Sequence changes in a nanobody designed against a phage tail assembly chaperone

Target, the XkdN-like tail assembly chaperone (TAC) from Paenibacillus aquistagni, or possibly one domain of it: MNRDPRLTLADLVAKKLQKQEKKRKTKDYFVPSLEGNVLIEQPEEAIVLKSMDMMGDGNLTSIVAAYDYLIYNSIAVFRDPELHKEYEIIDPIDIVSALLELNERFQIGEAITKMSGIEDLGNDVKN

Starting binder, a 118-residue nanobody (VHH): QVQLVESGGGLVRPGGSLRLSCAASGSGFYIPSMGWYRQAPGKQRELVARIIIRWMKEYADSVKGRFTISRDNAKNAVYLQMNSLKPEDTAVYYCNAIIVTKEVDEYWGQGTQVTVSS

Modelled complex:
């Protein structure tokens, strides 16, 4: 019976270089209310984890807040200061609700979690 | 207008199984919550199980381990597999959904009778 060789330090160091060259996933996403596409960029793991903490109580208000956070950190054009100035945005996160309908915030947020590999955890929230 | 259509109720002996189904008709919405409530005669309606978004599941303590909720987003449907049924599970079971367009609305099915009896 053959066993796969144990990874060495050199093997793991080589993986770092491979991972650094790997580009983040991106996805064009059509937004009906804006009649156009936005470019969604896969967020960093820390962003995804914070969003999961934000929505952990299962309340819809917390979930949409977590999705707004994901959207803001995944769509670079939404972070453009000139856009915020034009929409008179004081708190940057408010650009998300200023541009998107409520159902679109849920739908885009869900698409971002799917890009990040968070599709079907099935965890119980409470009992 | 959104309509919830339930099916799968009936009469079963203790220890038996039933599978409830509920589908939301229509388009142009997102459904952050789908699930099941039940009401026995003389009792208040109580949560049985629900799925919040795609992955957060909640069960009443009385059904945990016996009932399993699942969801098919392509069909806008939710399913309740009820195993090891007991006489105290006898009730009318109602599908419930929170549906989002530009605003949030709550919808209820008409109810389906589940009777667990010798």
């Amino acid at each position: 019976m053959n066993r796969d060789p144990r990874l060495t330090l050199a093997d793991l160091v080589a993986k770092k270089l491979q991972k650094q060259e790997k580009k983040r996933k991106t996805k064009d996403y059509f937004v009906p209310s804006l009649e156009g596409n936005v470019l969604i960029e896969q967020p960093e793991e820390a962003i995804v984890l914070k969003s999961m903490d934000m929505m952990g109580d299962g309340n819809l208000t917390s979930i949409v807040a977590a999705y707004d956070y994901l959207i803001y950190n995944s769509i670079a054009v939404f972070r453009d200061p000139e856009l915020h100035k034009e929409y008179e945005i004081i708190d940057p996160i408010d650009i998300v609700s200023a541009l998107l309908e409520l159902n679109e915030r849920f739908q885009i947020g869900e698409a971002i979690t799917k890009m990040s590999g968070i599709e079907d955890l099935g965890n119980d929230v409470k009992n | 207008q959104v309509q919830l259509v339930e099916s799968g109720g009936g009469l079963v002996r203790p220890g038996g199984s039933l599978r409830l189904s509920c589908a939301a008709s229509g388009s142009g919405f997102y459904i952050p919550s789908m699930g099941w409530y039940r009401q026995a005669p003389g009792k208040q309606r109580e949560l049985v199980a629900r799925i919040i978004i795609r992955w957060m599941k909640e069960y009443a303590d009385s059904v945990k381990g016996r009932f399993t909720i699942s969801r098919d987003n392509a069909k806008n449907a939710v399913y309740l597999q009820m195993n090891s049924l007991k006489p105290e599970d006898t009730a009318v079971y109602y599908c419930n959904a929170i549906i989002v367009t530009k605003e949030v609305d709550e919808y209820w099915g008409q109810g389906t009778q589940v009777t667990v009896s010798s």

The site comprised hydrophobic helical residues of the target (M55, L60, I63, L102 and F106), the charged pair E110 and K114, and a loop around L121. In the binder's CDR1, Y30 lay against target F106, Q107 and E110, and P32 against L60 and F106. CDR2 residues 53 to 56 reached target M55, I63, E110, K114 and the loop, while CDR3 residues 100 to 102 met target E101 to N103 and F106. Numbering is sequential along each chain and follows no antibody scheme. All structures and outcomes were computed rather than measured, so experiments might show otherwise.

1. Carrying W55->L, Y59->L and I98->T, the binder was predicted to bind like the starting design, which was retained. In CDR2, W55 had rested on target M55 and L121 and made a backbone hydrogen bond with N123; the smaller leucine met I118 instead. Binder position 59 had no stable contact either way. In CDR3, T98 settled against target L60, which isoleucine had only grazed, and binder Y30 gained a hydrogen bond to E110. Gains and losses may have cancelled.

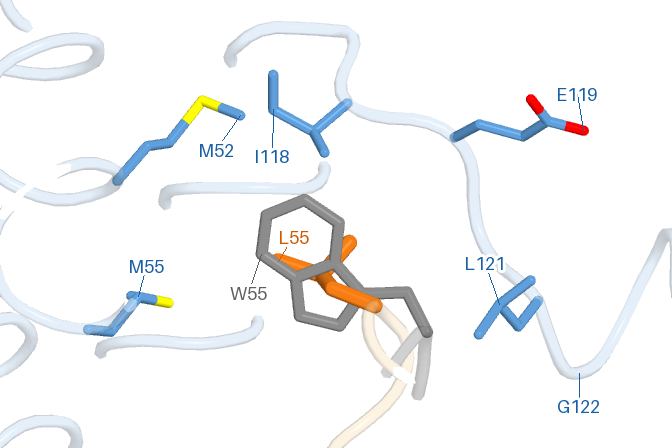
W55->L, with the old side chain in gray, the new one in orange and target residues including M55, I118 and L121 in blue. The close-ups each come from a single predicted structure, whose polar contacts are dashed; the discussion ignores those that don't recur across predictions.

2. Carrying E58->V, Y59->N and V100->N, the binder formed a modelled interaction far weaker than that of the starting design. It could not be placed reliably on the target. Binder E58 and Y59 had made no stable contacts, whereas V100 had sat against target L102, N103 and F106. A polar amide on this largely hydrophobic patch was a plausible cause, although that change was not tested alone.

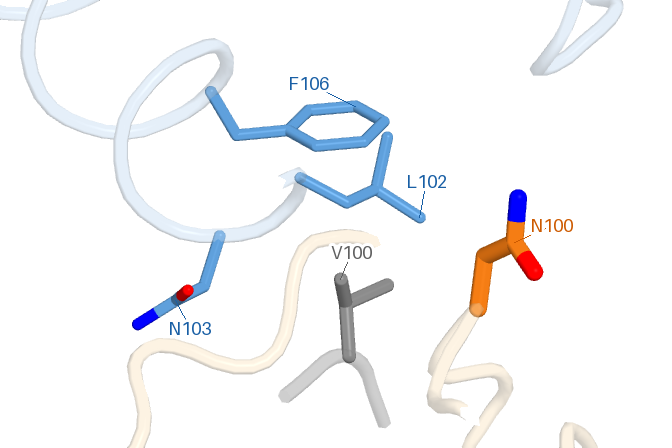
V100->N, overlaid on the earlier design's pose, with target L102, N103 and F106.

3. After W55->V, K57->F and E58->Y, the binder was expected to hold the target far more loosely than the starting design did. No dependable binding geometry emerged. Of these CDR2 residues, only W55 had made substantial contact; K57 had brushed the target loop and E58 had no steady partner. Valine may have been too short to replace the indole, or the adjacent changes together may have distorted CDR2.

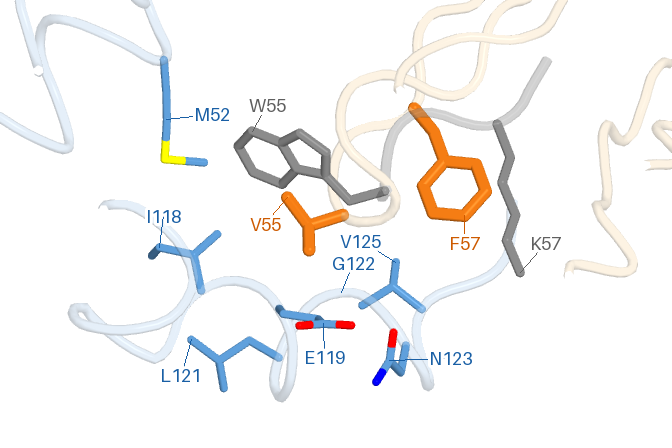
W55->V and K57->F, with target I118, L121, N123 and V125.

4. Carrying G28->M, Y30->M and R54->K, the binder was predicted to bind much worse than the starting design. Its position on the target became uncertain. The changes removed a flexible glycine near target N103, the aromatic ring against F106, and the guanidinium that had formed a salt bridge with E110. Lysine preserved the charge, but the separate effects could not be resolved.

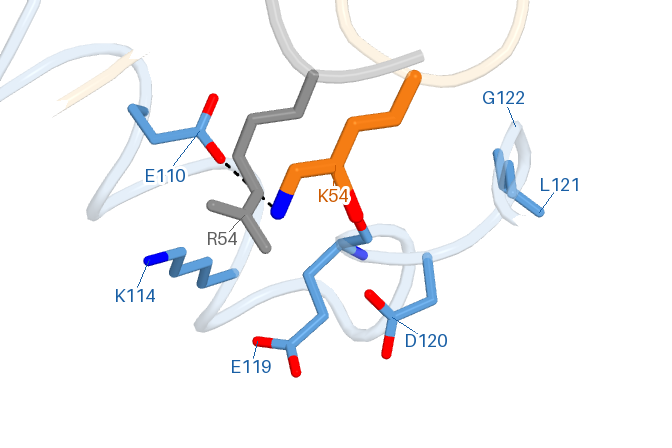
R54->K, with target E110, K114 and D120.

5. Carrying I53->V, R54->H and W55->F, the binder formed a computed interaction stronger than that of the starting design and became the best design so far. The binder shifted, with V53 touching target Y67 as well as I63. Binder R54 had paired with target E110 but lain near the like-charged K114. Histidine gave up the salt bridge, contacted E110, K114 and I118, hydrogen-bonded to T113 and D120, and made a backbone bond with L121. Binder F55 lay on target M55 and I118, and binder Y30 gained a hydrogen bond to E110. A compact, largely neutral ring may have suited this mixed-charge surface, but no single change could be credited.

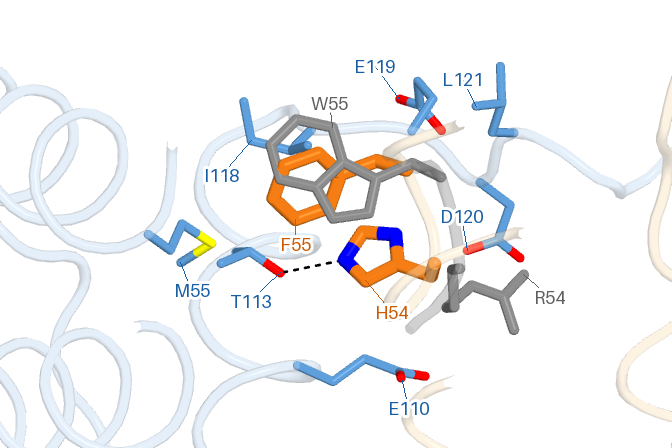
R54->H and W55->F, with target M55, E110, T113, I118 and D120.

6. After V100->L, the binder was predicted to hold the target more loosely than the best design so far did. Like valine, leucine touched target L102, N103 and F106, but the binder moved, and its H54 lost the I118 contact and the D120 hydrogen bond. In this background, extra bulk in CDR3 may have displaced CDR2.

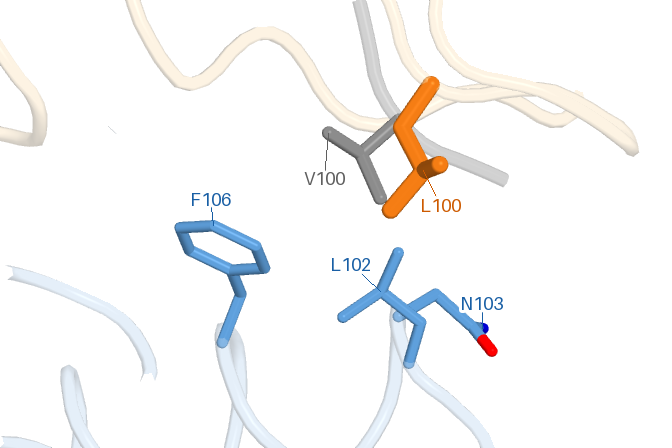
V100->L, with target L102, N103 and F106.

7. Carrying Y30->F, the binder was computed to bind worse than the best design so far. The ring still covered target F106, Q107 and E110, but without the hydroxyl it could not hydrogen-bond to E110. Binder H54 also lost its bonds to target D120 and L121, suggesting that the hydroxyl helped to align the wider interface.

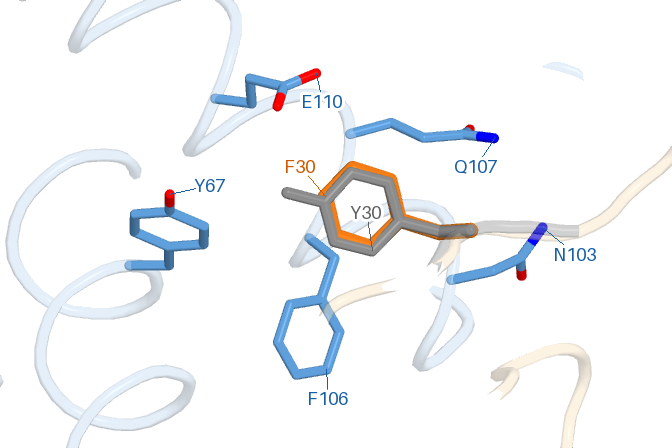
Y30->F, with target F106, Q107 and E110.

8. Carrying P32->L, H54->A and I99->G, the binder formed a predicted interaction far weaker than that of the best design so far. No reliable complex was obtained. Alanine could not supply histidine's side-chain hydrogen bonds, and glycine may have loosened CDR3, although binder I99 had made no lasting contact. The effect of leucine beside target L60 and F106 could not be separated from these.

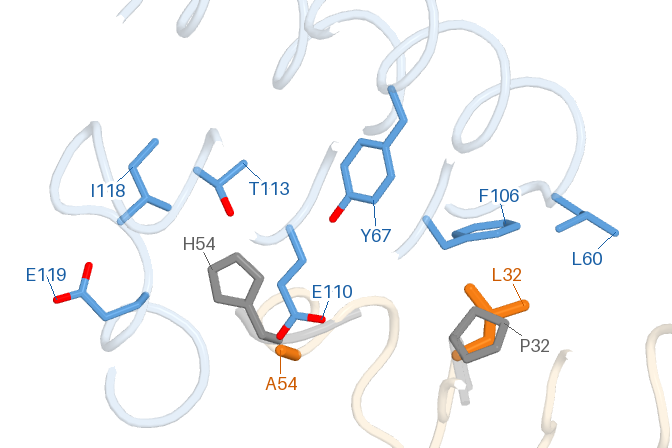
H54->A and P32->L, with target L60, F106, E110 and T113.

9. After T101->S, the binder was expected to hold the target about as tightly as the best design so far did, and the change was not kept. Threonine had made a backbone hydrogen bond with target N103, whereas serine only skimmed L102 and N103. Binder H54 also lost its backbone bond to target L121. Neither bond appeared essential here.

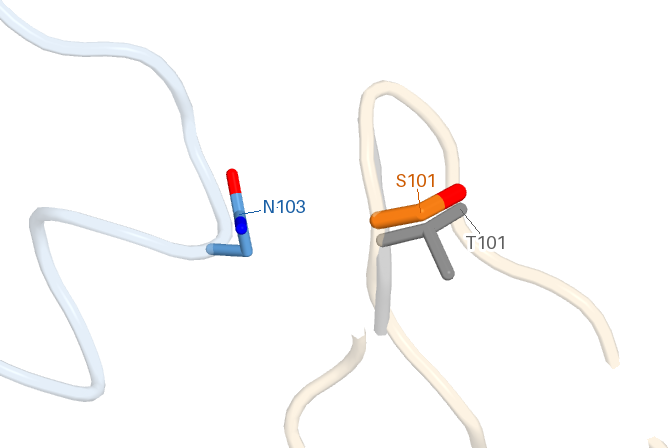
T101->S, with target N103.

10. Carrying P32->F, the binder was predicted to bind better than the best design so far, and the change was carried forward. Phenylalanine kept proline's contacts with target L60 and F106 and added I63. The larger ring probably filled more of the hydrophobic surface between these helical residues.

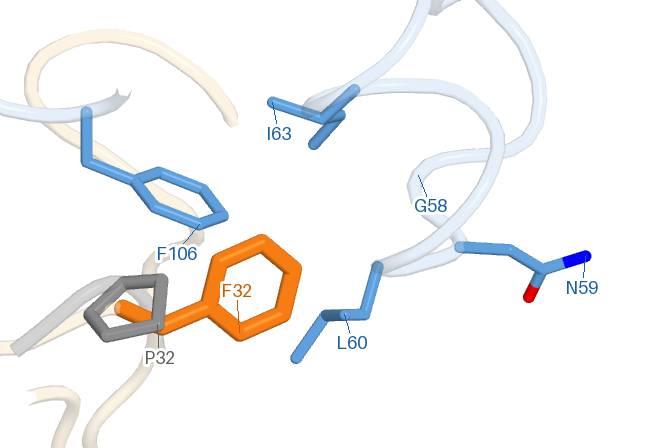
P32->F, with target L60, I63 and F106.

11. Carrying K57->V, V100->L and T101->S, the binder formed a modelled interaction much weaker than that of the best design so far. Binder V57 scarcely reached target L121, on which lysine had rested. Binder L100 contacted target L102 and F106 but not N103, while S101 kept the backbone bond. Despite new contacts elsewhere, binder I51 parted from target L121, and H54 from K114 and I118. Poorer seating of CDR2 may have contributed.

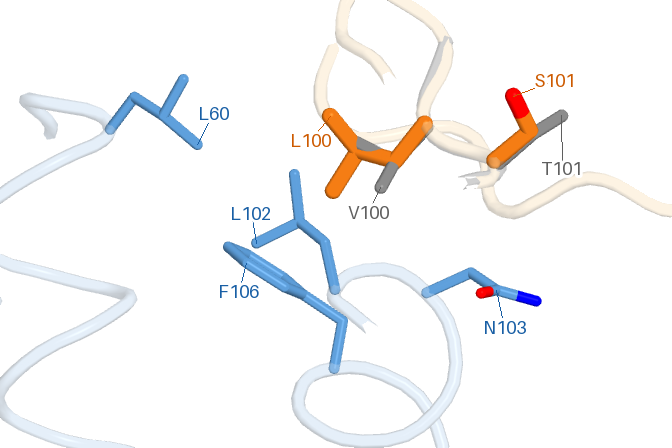
V100->L and T101->S, with target L60, L102, N103 and F106.

12. After Y30->R, R50->L and M56->F, the binder was predicted to hold the target far more loosely than the best design so far did. Binder R30 replaced the hydrogen bond to target E110 with a salt bridge, and position 50 lost a marginal contact with G58. Binder F56 kept target M55 but exchanged I63 for G56 and G58. Binder V53 lost target Y67, and H54 its bond to T113. The new charge pair apparently did not offset the combined disruption.

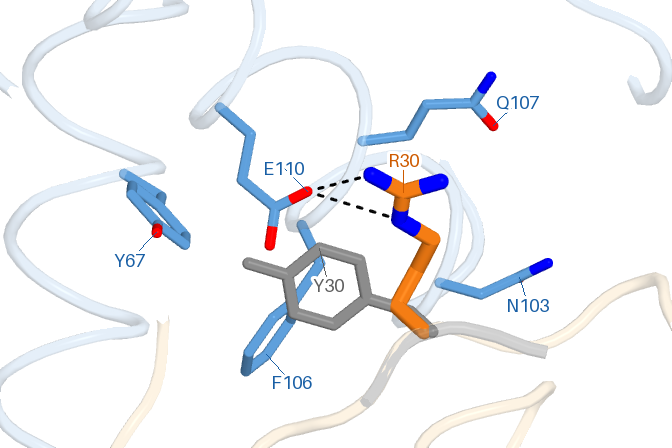
Y30->R, with target N103, F106, Q107 and E110.

13. Carrying I51->V, H54->R and F55->L, the binder was computed to bind worse than the best design so far. Arginine formed salt bridges with target E110 and D120, but lacked the T113 bond and again lay near K114. Binder V51 lost target L121, and L55 kept target M52 but lost M55 and I118. Reduced hydrophobic contact and charge repulsion may both have mattered.

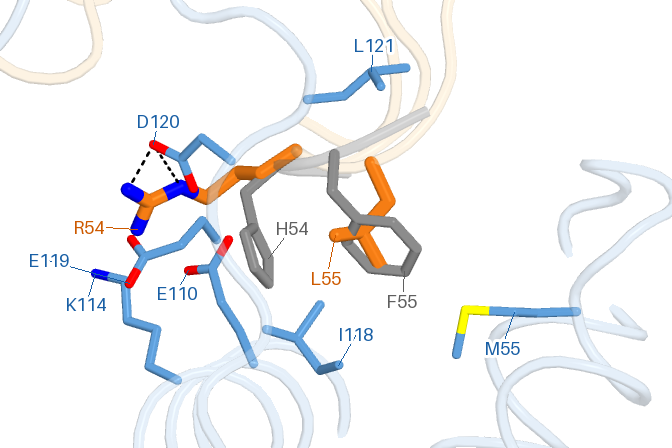
H54->R and F55->L, with target M55, E110, K114, I118 and D120.

14. Carrying H54->S, the binder formed a predicted interaction weaker than that of the best design so far. Serine only grazed target E110 and G122 and made none of histidine's hydrogen bonds, while binder I51 and K57 came away from target L121. This single change suggested that polarity was insufficient without the reach and surface of the imidazole.

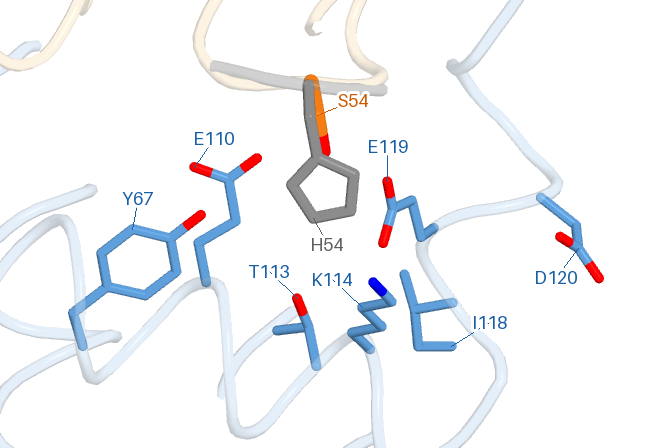
H54->S, with target E110, T113, K114 and D120.

15. After I51->L, K57->V and V100->L, the binder was expected to hold the target more tightly than the best design so far did, and all three changes were kept. Binder L51 drew back from target L121, while V57 maintained lysine's contact there. Binder L100 added target L60 to L102, N103 and F106. Binder V53 exchanged target Y67 for F106, and framework R71 gained backbone hydrogen bonds with target G122 and D124. Because K57->V and V100->L had also appeared in trial 11, their effect seemed to depend on L51, the retained T101, or both. The contacts did not establish which.

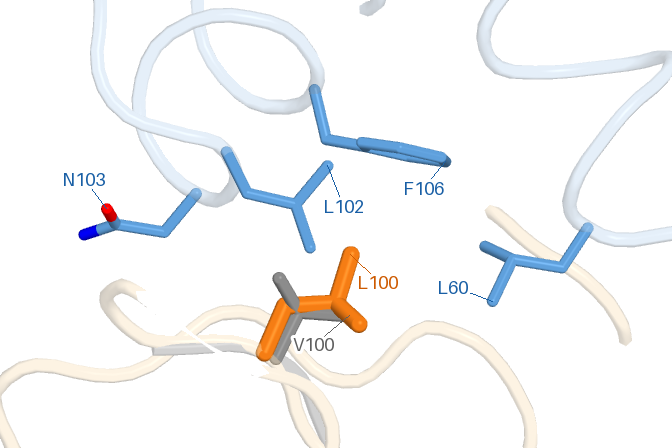
V100->L, with target L60, L102, N103 and F106.

The design from trial 15 was the best overall and was predicted to bind far better than the start. It combined P32->F, I51->L, I53->V, R54->H, W55->F, K57->V and V100->L.

Final sequence: QVQLVESGGGLVRPGGSLRLSCAASGSGFYIFSMGWYRQAPGKQRELVARLIVHFMVEYADSVKGRFTISRDNAKNAVYLQMNSLKPEDTAVYYCNAIILTKEVDEYWGQGTQVTVSS

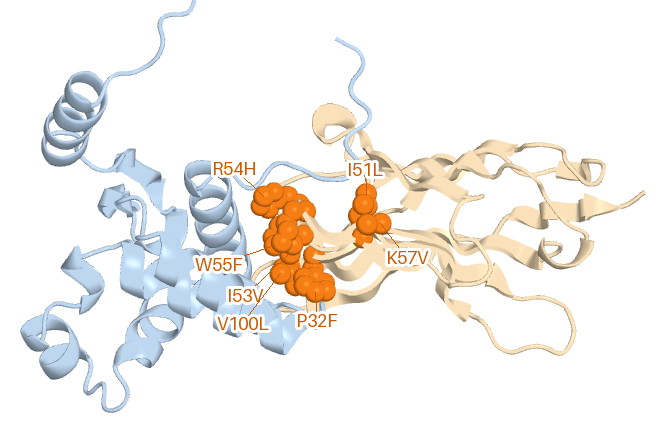
The final complex, with the target in pale blue, the binder in pale orange and side chains that differ from the start as orange spheres.

The predictions favored hydrophobic cover for target L60, I63, L102 and F106, supplied by an aromatic ring at binder position 32 and aliphatic side chains at 53 and 100. Around target E110, they favored rings that could also hydrogen-bond: tyrosine at binder position 30, and histidine at 54 reaching T113 and D120. In the preferred complex, binder F55 covered target M52, M55 and I118, while binder V57 and framework R19, R71 and N73 engaged the target loop from D120 to D124. Single changes argued against removing the hydroxyl at 30 or shrinking 54 to serine. Combined changes argued less directly against arginine at 30 or 54, valine at 55 and a polar residue at 100. Leucine at 100 was unfavorable alone yet present in the best design, so its predicted value appeared to depend on the rest of the binder.